The starting design is a 69-residue minibinder set against the strands of a lipocalin family protein from Salinimicrobium.

Target: MRALKIMLFLTALVSFVSCSKEENDPELETEMLLGEWHLEEFNYSGTNVYSAGNETASVSYTGEAVEIDFETVFLKDGTYITVGTYTIILTSTAEGETAVEEFTYSDINTTGTYSIEDNKITTTHEQEYPGQEMIAEISEGVIKELTPNRLILTYEYSGTTEVWGMEVEVNTNVIQIFSR

Starting binder: MPKKLTLKEAIKLAMKKSKEEPYTFPYYKPYRPSDFPGFDRFFTQRYDEESGKFKLYLVIDGEEYEIEV

The binder's first helix lays L7, I11 and M15 across target Y50, A57 and A94, with lysines facing target E95 and E97. A long loop passes target E101, F103 and Y105, and two binder strands meet target W164. All structures and binding effects here are computed rather than measured, and may be mistaken. Each candidate makes replacements in the template, the best design so far.

S34->P, in the long loop, is predicted to leave binding about the same. Serine only grazes target L4 and M7, while proline rests on target Y105 in a shifted pose. Binder R32 gains a salt bridge to target E137, but backbone hydrogen bonds to target E55 and E102 disappear, perhaps an even trade. The template keeps serine.

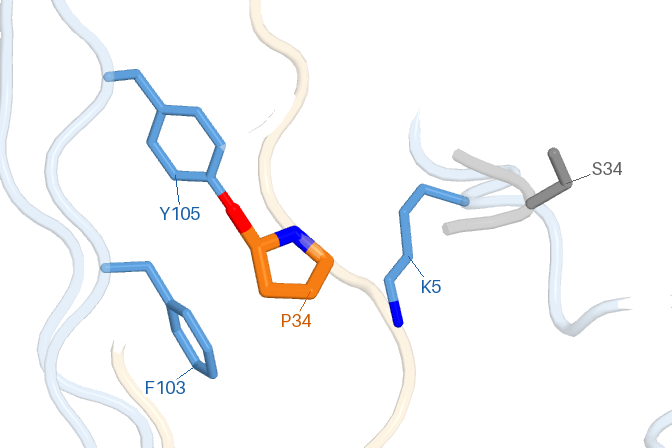
S34->P near target F103 and Y105, with the old binder overlaid on the new pose, the old side chain gray, the new orange and target residues blue. These views use one predicted model apiece and draw its polar contacts as dashes; the text follows the consensus of the predictions, so the two can differ.

K19->L, in the first helix, is predicted to diminish binding. Lysine forms a salt bridge with target E97, whereas uncharged leucine merely brushes target T98, A99 and V100. It seems to offer too little packing to repay the lost charge pair.

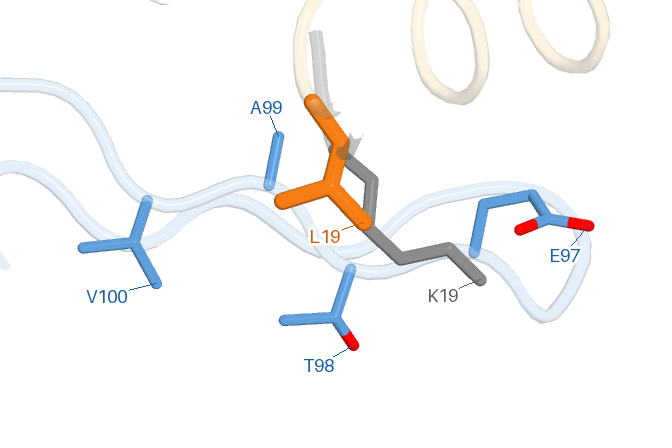
K19->L beside target E97, T98, A99 and V100.

The loop replacement Y27->S is predicted to boost binding. Both residues lie against target Y105, but serine also makes backbone-to-backbone hydrogen bonds with target T104 and S106. The smaller side chain probably lets the main chain come close enough to pair with the target strand. This candidate becomes the template.

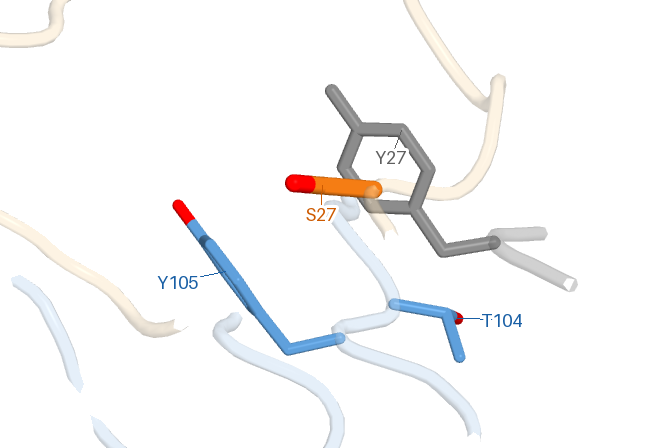
Y27->S at target T104 and Y105, with the old binder overlaid on the new pose.

Together, K12->R in the helix and P33->V in the loop are predicted to diminish binding. Arginine keeps the salt bridge to target E97 but loses lysine's hydrogen bond to the target E95 backbone. Valine gives up proline's seat on target Y157 and T172, the pose moves, and binder S27 loses its bond to target T104. Either replacement could be responsible.

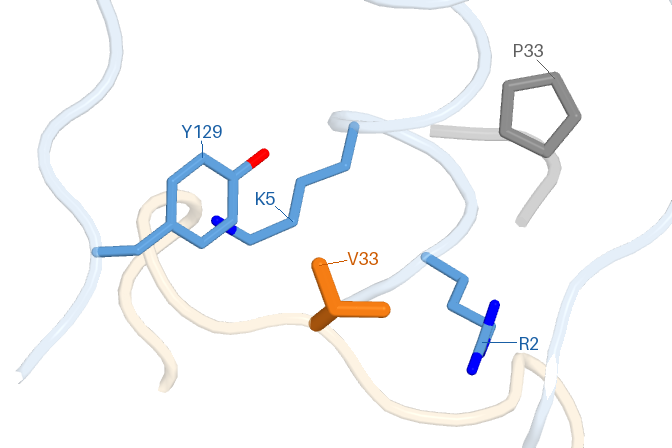
P33->V with target R2, K5 and Y129, the old binder overlaid on the new pose.

Combining L7->E in the helix with F54->W in the second strand is predicted to diminish binding sharply. Leucine nestles among target Y50, E55 and A57. Glutamate finds hydrogen bonds to the backbone of target S51 and A52, but brings a negative charge close to target E55, and the pose shifts. Neither residue at binder position 54 steadily touches the target, so the charge is the likelier cause, though it is not tested alone.

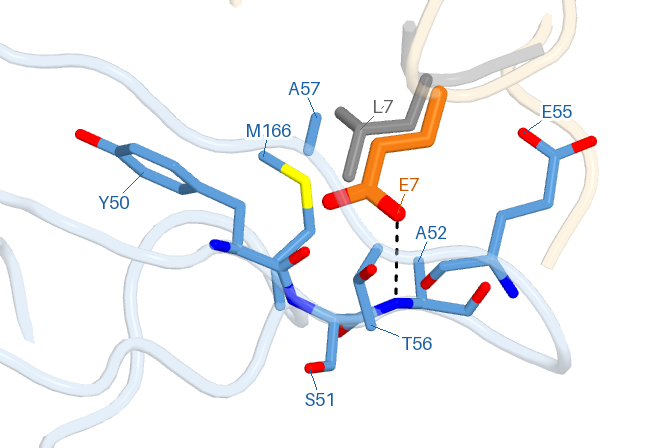
L7->E among target Y50, S51, A52, E55 and A57.

With S34->E, the loop change is predicted to diminish binding. Serine has no steady partner, and glutamate only skims target Y157 and V170. The cost may be indirect, as binder Y28 and R32 lose their packing against target S106 and E137.

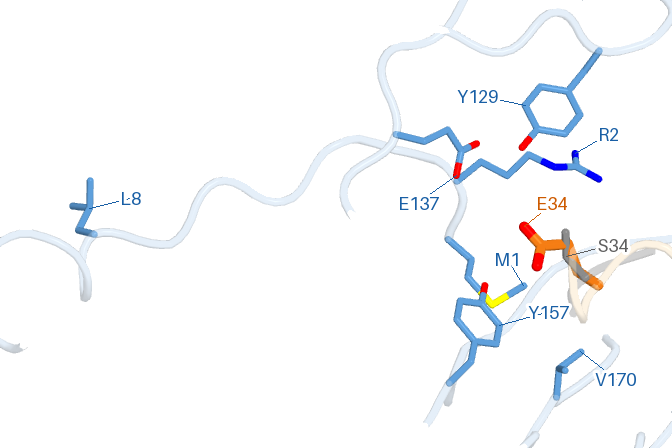
S34->E with target E137, Y157 and V170.

F36->G, further along the loop, is predicted to boost binding. Phenylalanine covers target V59, Y61 and L90, while glycine hardly reaches target N48, so local contacts do not explain the gain. Removing the ring may let neighbors settle: the backbones of binder G38 and F43 now hydrogen-bond to target E101 and W164. G36 joins S27 in the template.

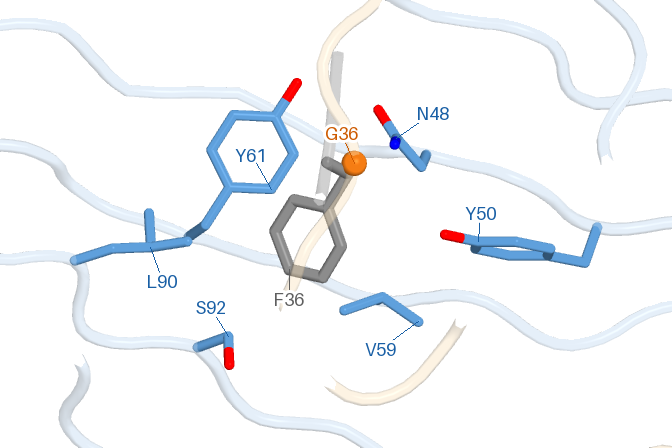
F36->G facing target N48, V59, Y61 and L90.

A candidate carrying Y28->Q in the loop and F43->M in the first strand is predicted to diminish binding greatly. Glutamine, like tyrosine, lightly touches target S106 to I108. Methionine keeps phenylalanine's backbone bond to target W164 and its contact with target M166, and adds packing on that tryptophan. These contacts leave the drop unexplained.

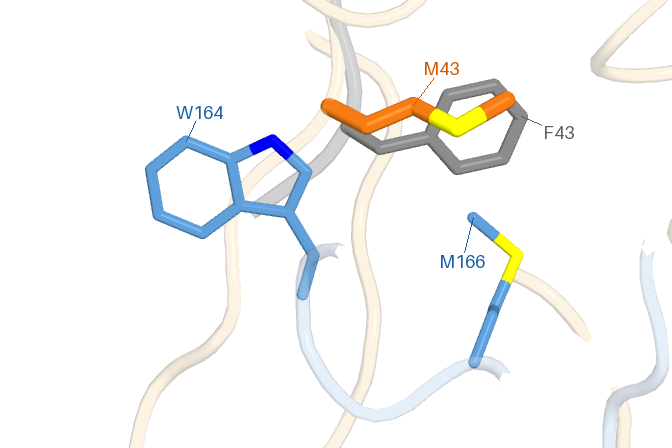
F43->M against target W164 and M166.

Back in the first helix, L7->R is predicted to diminish binding severely. Leucine's broad contact with target Y50 to A52 and E55 to A57 shrinks to E55 alone, and binder I11 loses target Y50. Candidates with either charge here fare badly, suggesting that this site needs a nonpolar fit despite the nearby acid.

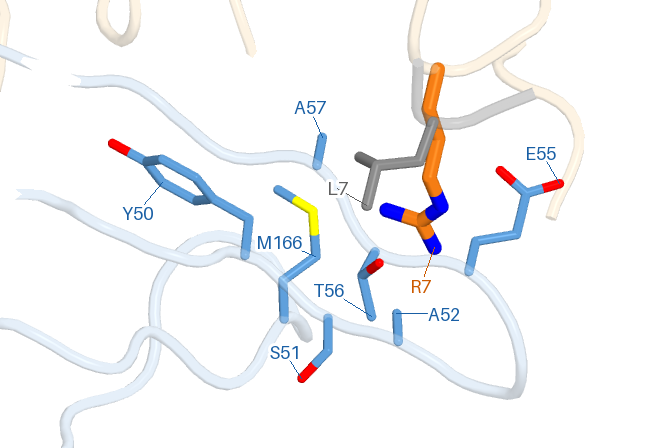
L7->R among target Y50, S51, E55, T56 and A57.

The paired loop replacements Y23->K and P33->L are predicted to diminish binding. Lysine preserves tyrosine's contacts with target E101 and F103. Leucine trades proline's packing on target Y157 and T172 for a backbone bond to target Y86, and binder S27 loses its strand pairing. Proline's rigid ring may hold the loop in shape, although it is never replaced alone.

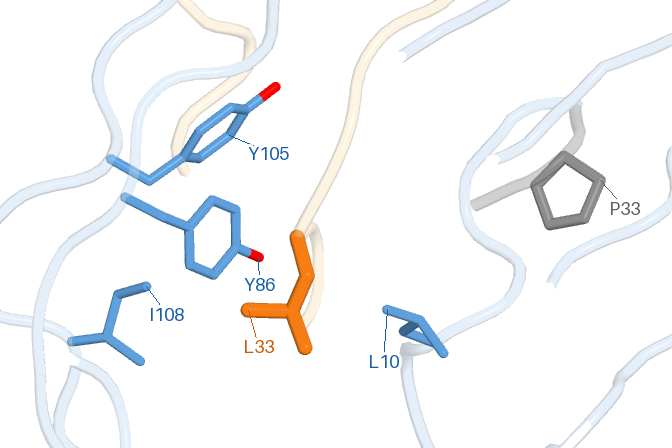
P33->L near target Y86, Y105 and I108, with the old binder overlaid on the new pose.

P22->R in the loop, made with Q45->F in the first strand, is predicted to diminish binding. Arginine swaps proline's contact with target E101 for a salt bridge to target E102, and phenylalanine extends glutamine's contact with target W164 to G165. Meanwhile binder K12 loses its bonds to target E95 and E97, which may outweigh those additions.

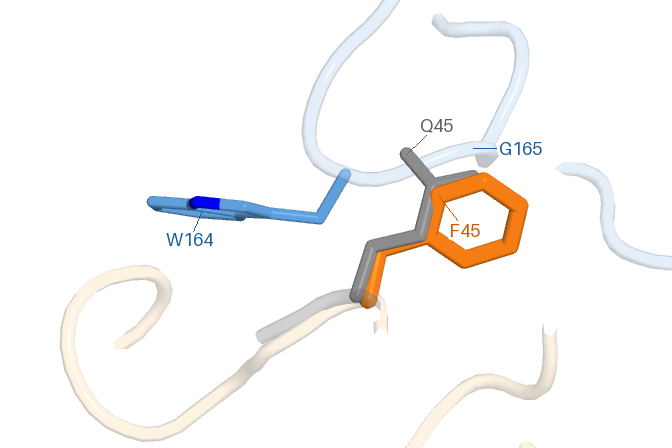
Q45->F beside target W164 and G165.

S34->E, now on the template containing G36, is predicted to make little difference to binding. Where serine has no lasting contact, glutamate hydrogen-bonds to target Y157 and touches target T161, while binder P33 slips off target T172. The same replacement can thus behave differently once its surroundings change. Serine stays.

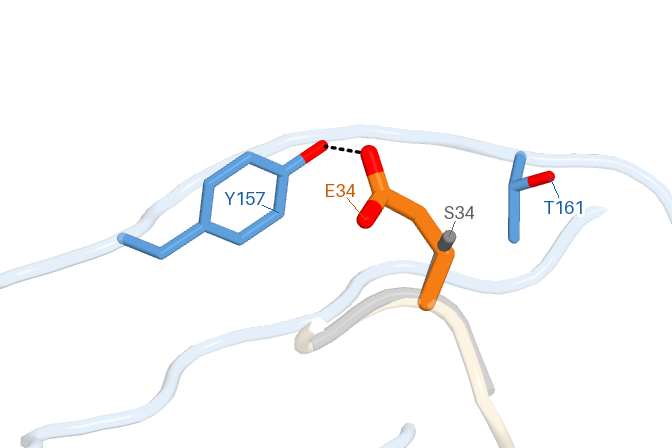
S34->E beside target Y157 and T161.

In the second strand, L56->M leaves predicted binding essentially level. Leucine touches target W164 and M166, and methionine touches target A52, G165 and M166. One nonpolar side chain apparently stands in for the other, and the template is unchanged.

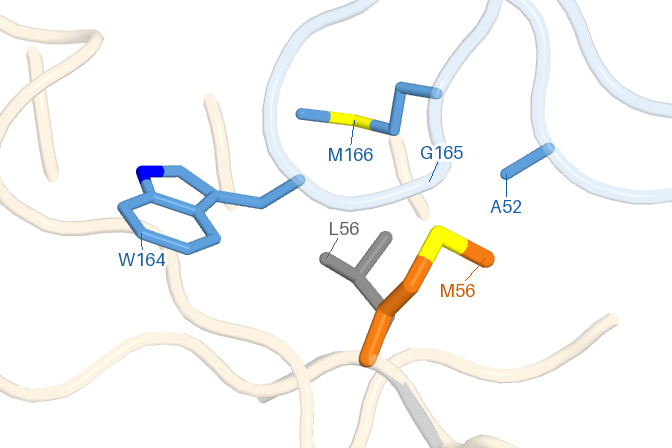
L56->M among target A52, W164, G165 and M166.

The helix replacement K16->H is predicted to diminish binding. Both side chains lean on target E97, but binder K12 loses its salt bridge there and its hydrogen bond to target E95. Histidine, shorter and mostly neutral, probably suits this acidic patch less well.

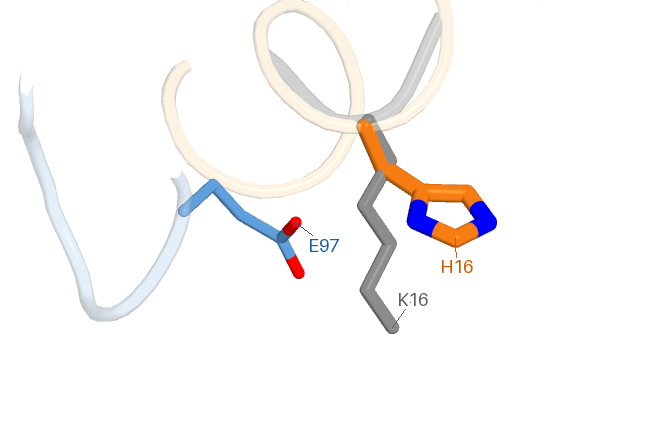
K16->H next to target E97.

For D35->L, the loop change is predicted to diminish binding steeply. Aspartate sits at the fringe of target Y105, whereas leucine presses on target Y44 and bonds to it through its backbone. Binder S27 loses its hold on target T104 to S106, so reaching the new contact may pull the loop off a more valuable one.

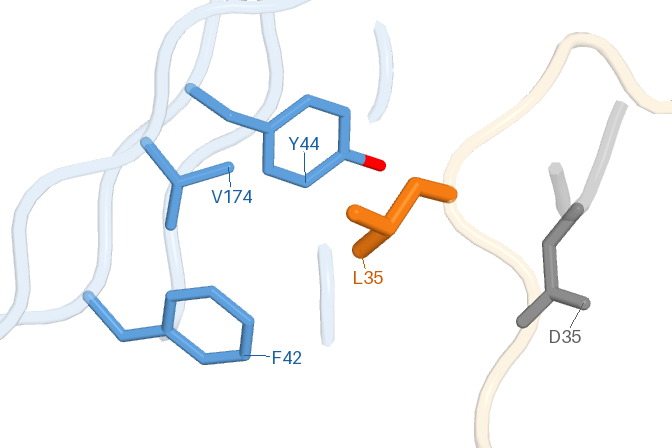
D35->L near target F42, Y44 and V174, with the old binder overlaid on the new pose.

K19->Q is predicted to diminish binding. In this template the helix lysine only grazes target E97 to A99, while glutamine lies on target A99 and V100 and hydrogen-bonds to the latter's backbone. However, binder L7 and K12 lose hydrogen bonds to target E55 and E95. As with leucine here, removing the positive charge may unsettle the helix.

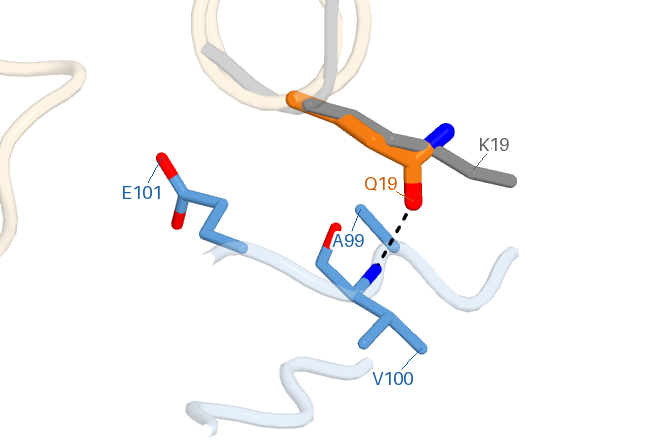
K19->Q by target A99, V100 and E101, with the old binder overlaid on the new pose.

At the loop's end, P37->Y is predicted to diminish binding by a wide margin. Proline sits loosely over target N48, V59 and L90. Tyrosine hydrogen-bonds to target N48 and contacts target Y61 and L90. Those additions do not account for the result, though a ring at binder position 36 is also disfavored over this patch.

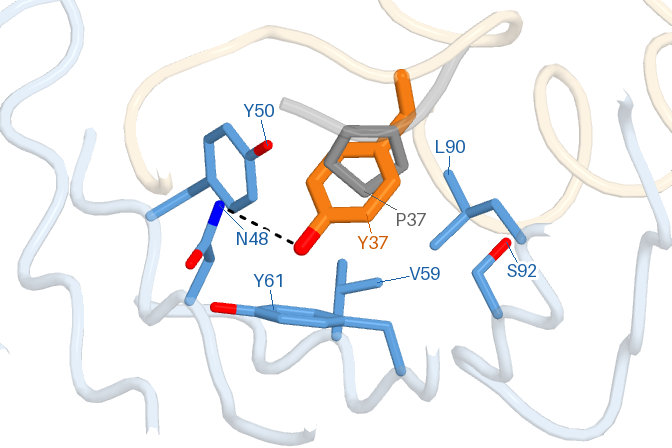
P37->Y facing target N48, Y61 and L90.

I11->V in the first helix and D40->E in the second are together predicted to boost binding. Isoleucine touches target Y50, while the smaller valine meets target A57 and E95. Glutamate, a carbon longer than aspartate, keeps the contact with target V163 and also reaches target Y50, packing against it and forming a hydrogen bond. The two may be complementary, but neither can be credited alone. Both are kept.

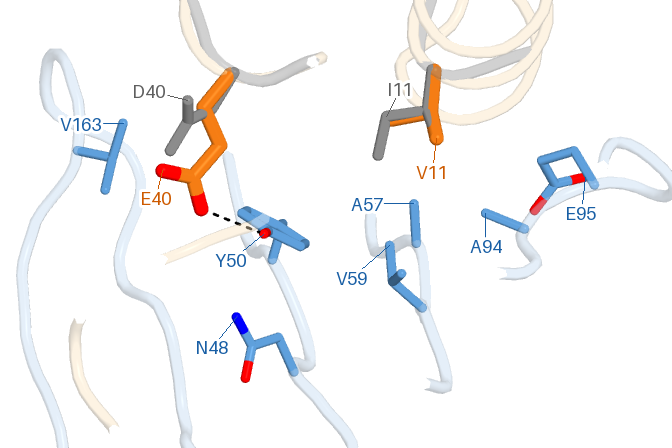
D40->E and I11->V with target Y50, A57, E95 and V163.

The best design overall carries I11->V, Y27->S, F36->G and D40->E. It is predicted to bind far better than the start, with a confidently modelled interface.

Final binder: MPKKLTLKEAVKLAMKKSKEEPYTFPSYKPYRPSDGPGFERFFTQRYDEESGKFKLYLVIDGEEYEIEV

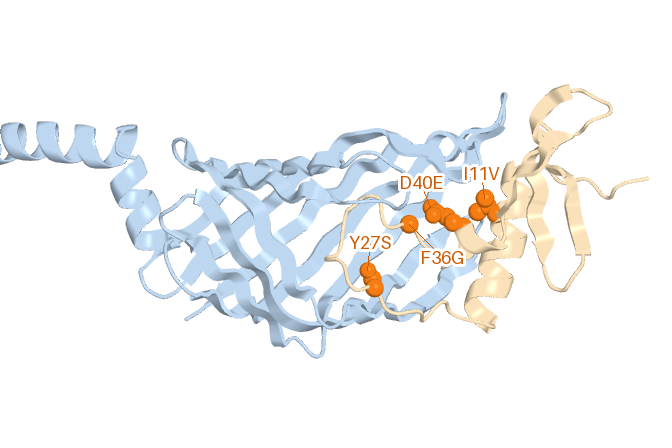
The final complex, with the target pale blue, the binder pale orange and side chains that differ from the start as orange spheres.

Against this target, the predictions favor a first helix with nonpolar L7 by target Y50 and A57, and lysines at binder positions 12, 16 and 19 toward the acidic E95 and E97 patch. In the loop, they favor a small serine at 27 whose backbone pairs with target T104 and S106, glycine at 36, and retention of D35, P37 and probably P33. Binder V11 and E40 are favored as a pair around target A57 and Y50, while nonpolar residues at binder 43 and 56 cover target W164 and M166, with leucine or methionine acceptable at 56. The predictions argue against a charge at binder position 7, loss of the helix lysines, aromatic bulk at 36 or 37, and new contacts that come at the expense of the loop's backbone pairing.